Side-chain replacements in a minibinder against an ASCH domain-containing protein

Target, an ASCH domain-containing protein: MKFTAMKILTLIIKQKWFDAILSGEKTVETREVRPTNTKYISYRDNNTGKVYKKDSDVPESAWDSEKGVDTVINHYDAIQFWVGYEKNRPGALVEVKGVELVDVCDEETKEPIVYEHNGNEYTMTEIDYHLGKVIEKMNC

Starting minibinder: MKKPYLYVVSLPPPKTPDGVYDPSDYRVYRRRLIDDDDDGHRNYETERIDRSELSPAELALVRRRAARLSRRFFRRR

In silico complex, binder last:
Amino acid sequence: MKFTAMKILTLIIKQKWFDAILSGEKTVETREVRPTNTKYISYRDNNTGKVYKKDSDVPESAWDSEKGVDTVINHYDAIQFWVGYEKNRPGALVEVKGVELVDVCDEETKEPIVYEHNGNEYTMTEIDYHLGKVIEKMNC
Amino acid sequence: MKKPYLYVVSLPPPKTPDGVYDPSDYRVYRRRLIDDDDDGHRNYETERIDRSELSPAELALVRRRAARLSRRFFRRR
């Protein structure tokens, strides 16, 4: 968009995988989605249309309602990768051309892997960012 | 020593303004974890599985998983 700022997700990555992104060998970036990390998804109360960053902030009546609560993927136009935490670390700004949520299942049983956190049950969930062009490189 | 494969079902984000996922638009992958880190970064060997490669029983399972992904796929309760 002509006058809209780009939404950027910042991620730390190991040198090996950073190099694979720059070479084009790695086209999908996968991250674990957990209740303690609000970077990737939000929660929509379908009764009000309100979107919350934390599942604990959603009214419990919404979870119990017929319309329920939907998971919403946070929108990012690009990912800023950094290799480590040093001042002059290598980096790259990389286009996001697609995104998918992934339900992780046991290969034998095909059943989802589930776990509990603070009394709530979650599926083991990952997010796949399909990477596009390298927009800009830093300290490379 | 290689880690075991994971069998994954994914559902792309909805294209409609109402934000409702389409459970029929699921994709199936087989993945083997190569590397992970403290920030939840997962690196996989990944192969997409065509639906024609699945048995009827496997299709039924993945369709149930896709339907769950469309409604309450992260927090179940």
């Amino acid at each position: 968009m002509k006058f809209t700022a780009m939404k950027i997700l910042t991620l730390i990555i190991k040198q090996k995988w950073f190099d694979a992104i720059l070479s084009g060998e790695k086209t999908v970036e996968t991250r674990e989605v957990r209740p303690t990390n609000t970077k990737y998804i939000s929660y929509r109360d379908n009764n009000t249309g309100k979107v919350y960053k934390k599942d604990s902030d959603v009214p419990e009546s919404a979870w119990d309602s017929e319309k329920g609560v939907d998971t919403v993927i946070n929108h990012y136009d690009a990912i800023q990768f950094w290799v480590g935490y040093e001042k002059n670390r290598p980096g790259a700004l990389v286009e996001v051309k697609g995104v998918e949520l992934v339900d992780v299942c046991d290969e034998e049983t095909k059943e989802p892997i589930v776990y509990e956190h603070n009394g709530n049950e979650y599926t083991m969930t990952e997010i796949d960012y399909h990477l596009g062009k390298v927009i800009e490189k830093m300290n490379c | 020593m290689k880690k075991p494969y994971l069998y994954v079902v994914s559902l792309p984000p909805p294209k409609t303004p109402d934000g409702v996922y389409d459970p029929s638009d699921y994709r199936v992958y087989r993945r083997r974890l190569i590397d992970d880190d403290d920030d939840g970064h997962r690196n996989y060997e990944t192969e997409r599985i065509d639906r024609s490669e699945l048995s009827p029983a496997e299709l039924a399972l993945v369709r149930r998983r896709a339907a769950r992904l469309s409604r309450r796929f992260f927090r179940r309760r």

Every structure and binding outcome described here is computed rather than measured.

1. Replacing S with G at binder position 10, R with Q at 27 and I with V at 34 leaves computed binding about level. Positions 10 and 27 give up a hydrogen bond and a salt bridge to target E100, while V34 still rests against target W17. The E100 contacts appear dispensable, although a new salt bridge from binder R65 to target D103 may compensate. The starting design remains the running best.

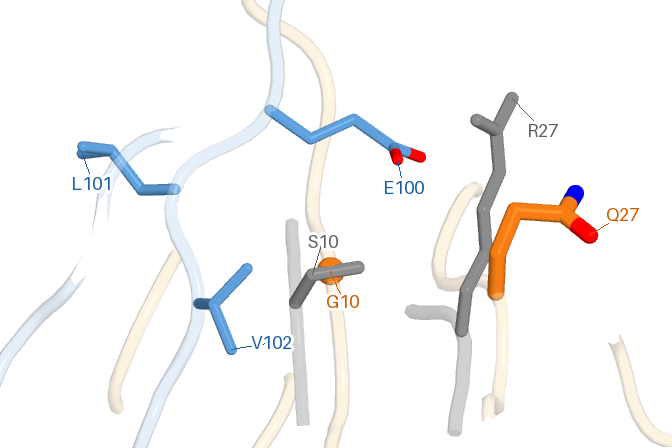
S to G at 10 and R to Q at 27 near target E100, L101 and V102, with old side chains gray, new ones orange and target residues blue. In every panel, a dashed line is a polar contact in that particular model; the text goes by what most predictions agree on, which may be fewer bonds.

2. The variant with R to K at position 68 and R to W at 76 scores alongside the running best and is not kept. Helix position 68 has little contact either way. In the C-terminal tail, W76 trades a salt bridge with target E121 for added packing on target P112 and Y122, retaining the backbone hydrogen bond to E121.

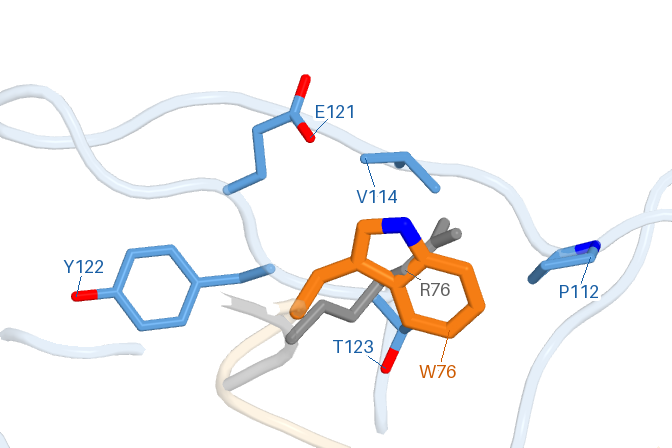
R to W at 76 among target P112, V114, E121, Y122 and T123.

3. Y to I at position 5, N to H at 43 and F to E at 73 are together computed to be neutral and are dropped. Position 5 is peripheral, and H43 keeps its packing on target W17 without the hydrogen bond to target K26. E73 loses the ring's packing on target T71 and L101, perhaps offset by a new backbone hydrogen bond from binder R72 to T71.

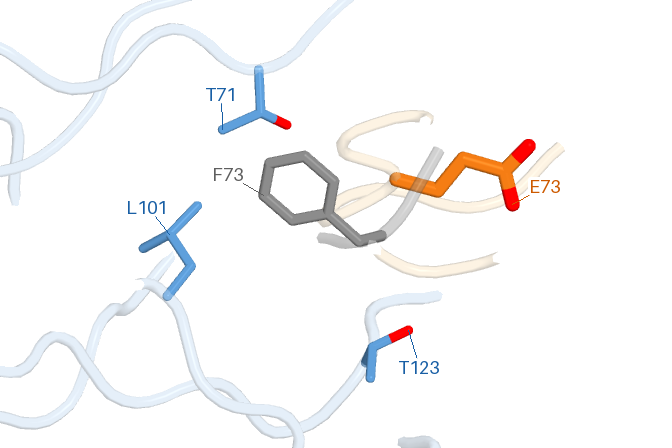
F to E at 73 beside target T71, L101 and T123.

4. With I to N at position 34, D to I at 35 and F to W at 73, computed binding goes down, and the starting design stands. Both strand positions leave target W17, and I35 cannot replace the aspartate's salt bridge to target K14. W73 finds new contacts at target V102, D103 and T125, but binder V9 loses its backbone pairing with D103. Uncovering the K14 and W17 patch is a plausible cause, though no replacement is isolated.

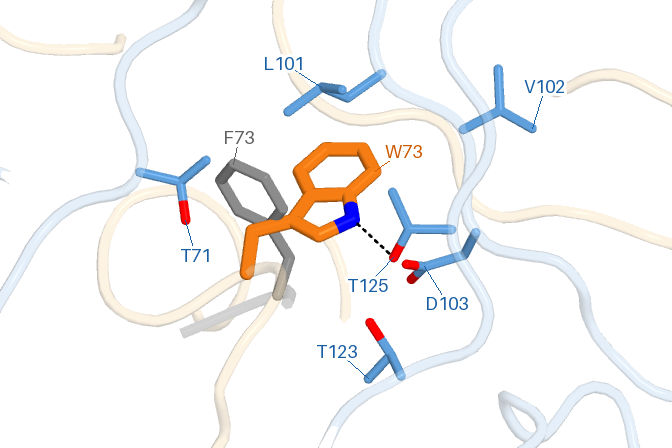
F to W at 73 with target T71, L101, V102, D103, T123 and T125.

5. R to G at position 72 is computed to be favorable and gives the new running best. The arginine, just past the helix, only grazes target W63, whereas the glycine backbone hydrogen-bonds to target T71. Glycine's flexibility may help the tail settle. Elsewhere, binder R30 gains a salt bridge to target E107, and binder F73 loses its hydrogen bond to target T123.

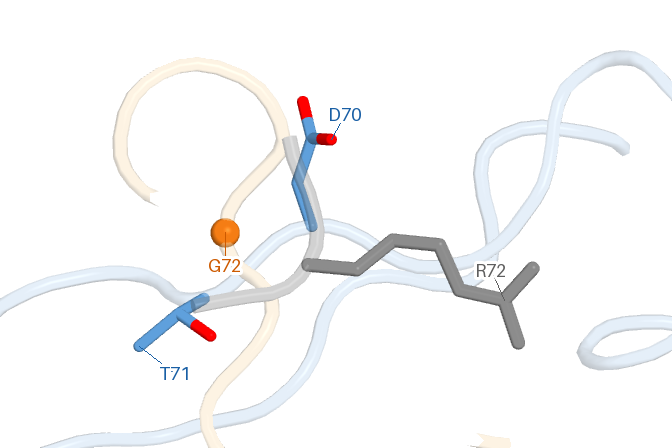
R to G at 72 near target D70 and T71, with the old binder laid onto the new pose.

6. The modelled interface deteriorates with S to K at position 10, R to W at 65 and R to V at 75, so none is retained. K10 gains salt bridges to target E100 and D128, but W65 forfeits the bridge to target D103, and V75 those to target D55 and E60. Binder F74 also loses its backbone pairing with target T123. Removing arginines from acidic surroundings probably outweighs the lysine's gain.

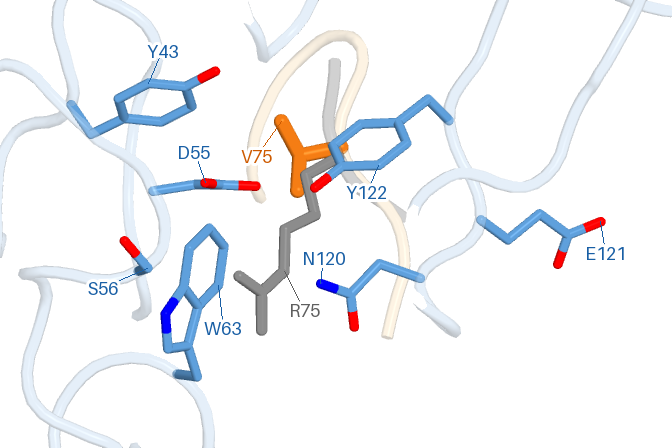
R to V at 75 amid target D55, W63, N120 and Y122.

7. R to Q at position 27 with R to P at 31 scores far below the running best and is discarded. The arginines form salt bridges to target E100, E126 and D128, but the variant cannot be placed reliably, so its contacts are unknown. Since Q27 is tolerated in variant 1, suspicion falls on proline, which lacks a backbone amide hydrogen and may disrupt the binder's second strand.

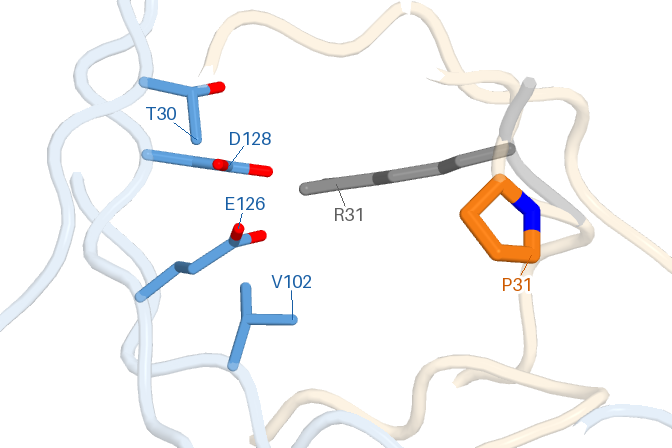
R to P at 31 near target T30, V102, E126 and D128, with the variant laid onto the earlier design's pose.

8. Computed binding goes up with D to N at position 18 and H to A at 41, and both carry forward. Loop position 18 makes no lasting contact. In the third strand, A41 keeps only the packing on target R31, abandoning target I13, W17 and E29. The smaller residue may let its neighbors approach: binder D35 and D36 gain contacts with target K14, and binder D39 with target R31.

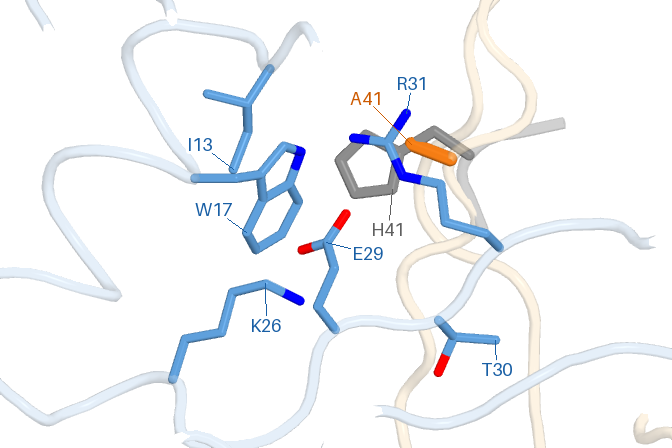
H to A at 41 beside target I13, W17, E29 and R31.

9. A to I at position 41 and R to Q at 42 are computed to be strongly unfavorable, leaving the running best unchanged. I41 comes away from target R31, and Q42 loses both the backbone pairing with target T30 and the salt bridge to target E32. Binder D36 and D39 also lose hydrogen bonds. The branched isoleucine may displace this segment, but its effect cannot be separated from the glutamine's.

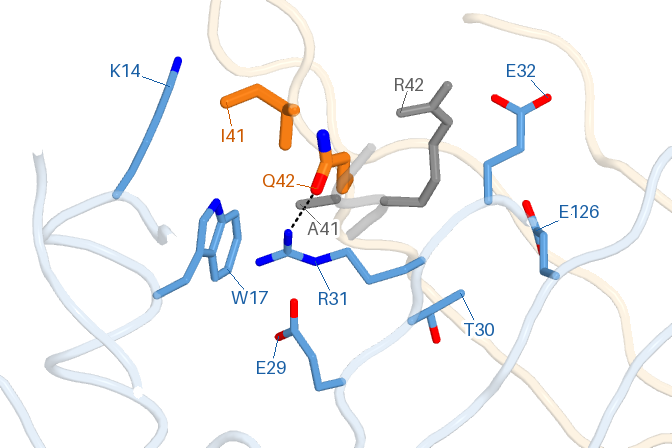
A to I at 41 and R to Q at 42 near target K14, T30, R31 and E32.

10. With D to P at position 37, R to E at 42 and R to K at 64, the modelled interface deteriorates sharply, and the variant is dropped. Positions 37 and 64 lose only glancing contacts. E42 keeps its backbone pairing with target T30 but puts negative charge beside target E32 and E126, suggesting repulsion. Proline may contribute too, since nearby binder D35 leaves target W17.

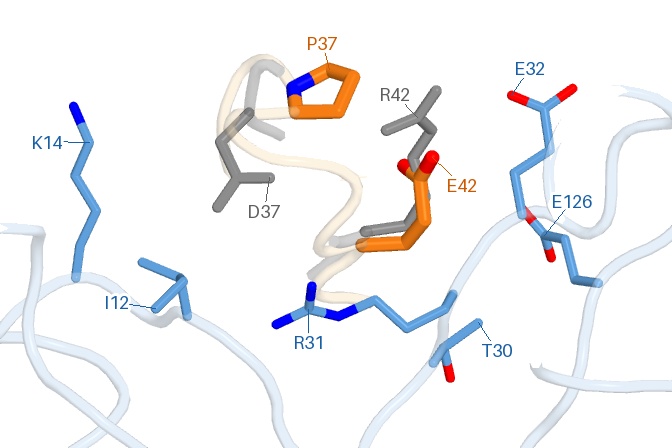
D to P at 37 and R to E at 42 near target K14, T30, E32 and E126.

11. The variant with V to S at position 8, Y to W at 21 and D to E at 39 scores above the running best and succeeds it. S8 gives up packing on target V102. Where the loop tyrosine only brushes target I73, the larger W21 lies against target T71, I73 and L101 and hydrogen-bonds to the T71 backbone. The longer E39 reaches target I12 while keeping hydrogen bonds to target R31 and Y85. Either gain could account for the result.

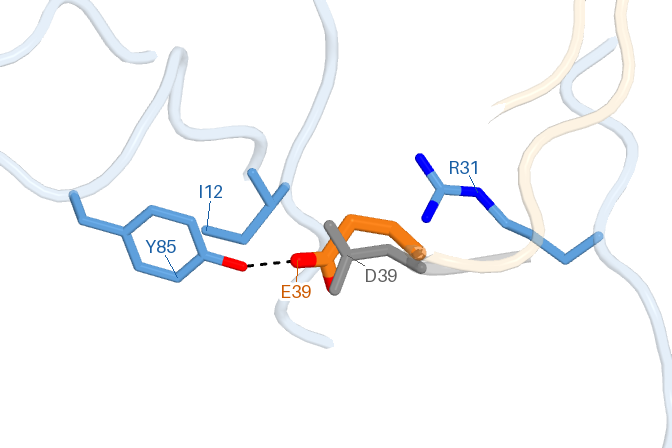
D to E at 39 with target I12, R31 and Y85.

12. L to N at position 11 is computed to be unfavorable and is not kept. This first-strand residue loses its backbone pairing with target L101, and binder W21 detaches from target T71 and I73. Leucine, more hydrophobic and better suited to strands, probably supports both the pairing and the tryptophan's placement.

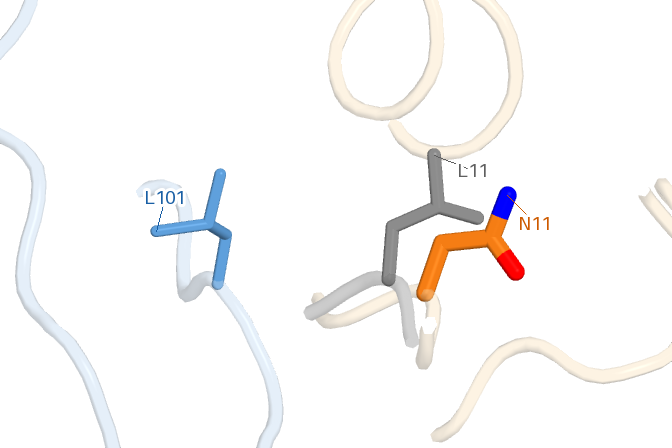
L to N at 11 beside target L101.

13. Computed binding goes down with S to K at position 8, R to I at 65 and R to F at 77, so the running best holds. K8 forms a salt bridge with target E126, but binder R31 and R42 lose theirs to it. I65 packs against target D103 without pairing its charge, and F77 loses the arginine's contacts with target E60, W63 and D64. The lost charge pairs are a likely, shared cause.

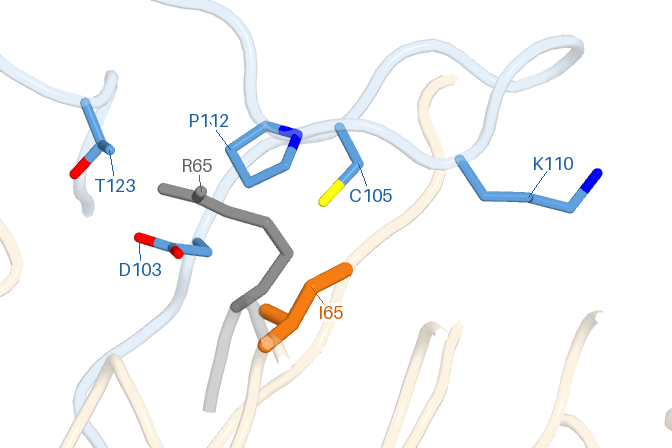
R to I at 65 near target D103, C105 and P112.

14. Y to K at position 5, R to I at 76 and R to Q at 77 leave computed binding essentially unchanged and are set aside. K5 has no stable contact. Both tail positions lose salt bridges, but I76 preserves backbone pairing with target E121, and Q77 packs on target W63 and hydrogen-bonds to the backbone of target V69. Positive charge thus seems optional at these two positions.

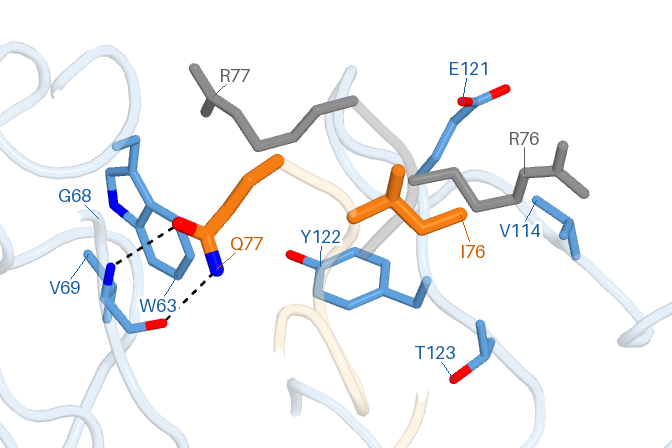
R to I at 76 and R to Q at 77 among target W63, V69, V114 and E121.

15. R to S at position 42, R to M at 64 and R to E at 71 score level with the running best, which stays. M64 loses a salt bridge to target E111, and position 71 remains marginal. S42 loses the arginine's salt bridges but keeps backbone pairing with target T30 and hydrogen-bonds to target E126. A small polar residue apparently suffices here.

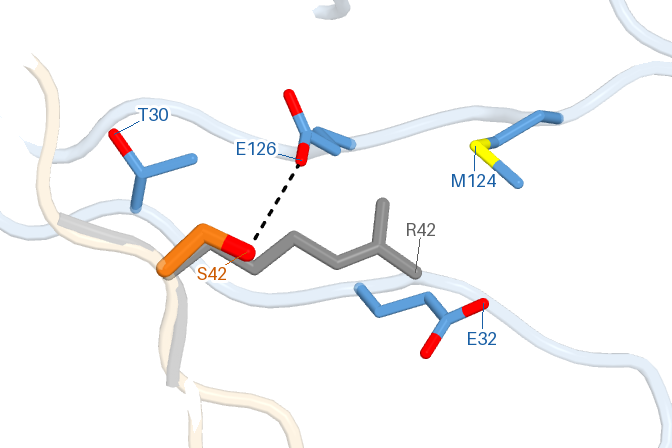
R to S at 42 with target T30, E32, M124 and E126.

16. With W to Y at position 21 and R to Y at 65, computed binding goes down steeply, and neither is retained. Y21 only skims target T71, I73 and L101, while Y65 keeps packing on target C105 and P112 but loses the salt bridge to target D103. Both losses may matter, as each also accompanies an earlier decline.

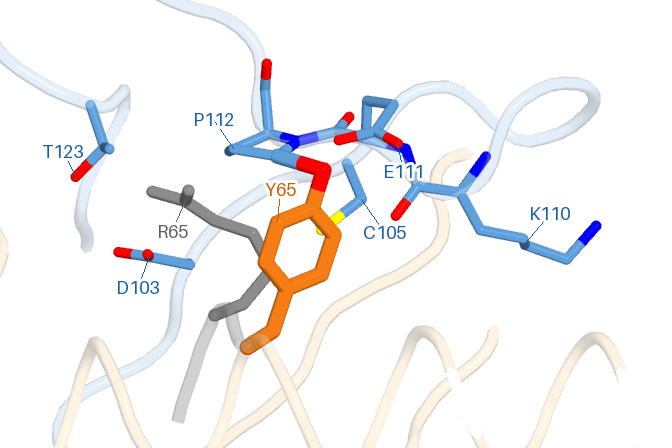
R to Y at 65 beside target D103, C105 and P112.

17. The modelled interface improves with L to V at position 6, P to A at 13 and R to E at 31, and all are kept. V6 preserves packing on target V104. A13 has the amide hydrogen that proline lacks and gains a backbone hydrogen bond with target V99, a plausible source of the improvement. E31 exchanges salt bridges to target E126 and D128 for a like charge near E126, so its contacts do not explain the gain.

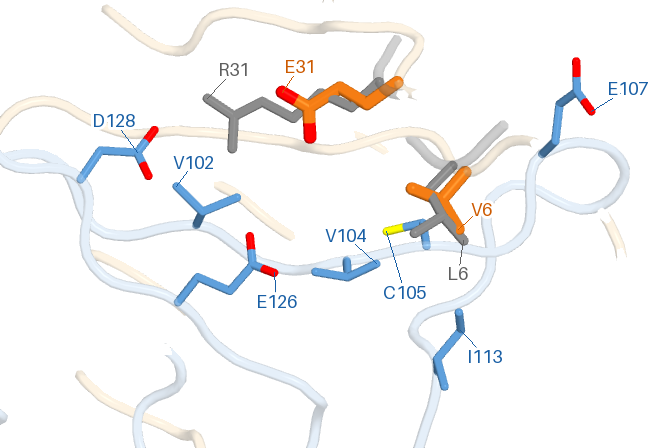
L to V at 6 and R to E at 31 near target V104, E126 and D128.

Variant 17 is the overall best, with predicted binding far above that of the starting design: MKKPYVYSVSLPAPKTPNGVWDPSDYRVYRERLIDDDDEGARNYETERIDRSELSPAELALVRRRAARLSRGFFRRR

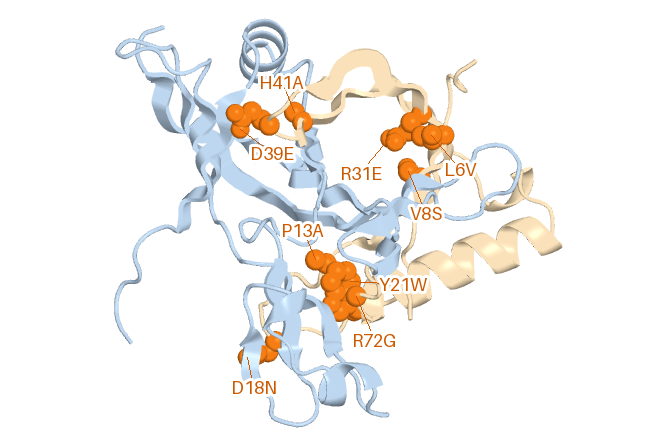
The final complex, with the target pale blue, the binder pale orange and side chains that differ from the start as orange spheres.

The predictions favor a binder that pairs its backbone with the target's: binder positions 7, 9, 11 and 13 along target V99 to C105, positions 40 and 42 with target E32 and T30, and positions 74 and 76 with target T123 and E121. Single replacements support leucine at binder position 11 and glycine at 72. Combined replacements suggest alanine at 13 and 41, glutamate at 39, and tryptophan at 21 to cover hydrophobic target I73 and L101. They also favor keeping binder D35 at target K14 and W17, binder R65 at target D103, and binder R75 near target E60. Binder F74 packs extensively but is never varied, while 42 accepts arginine or serine, and 76 accepts hydrophobic side chains.

The predictions disfavor asparagine at binder position 11 and, less certainly because the replacements are grouped, proline in the second strand, a branched residue at 41, an acid at 42, and hydrophobic or aromatic residues at 35, 65 or 75. Several salt bridges disappear without a net computed penalty, so the target appears to reward backbone fit, hydrophobic coverage and selected charge pairs more than charge pairing everywhere.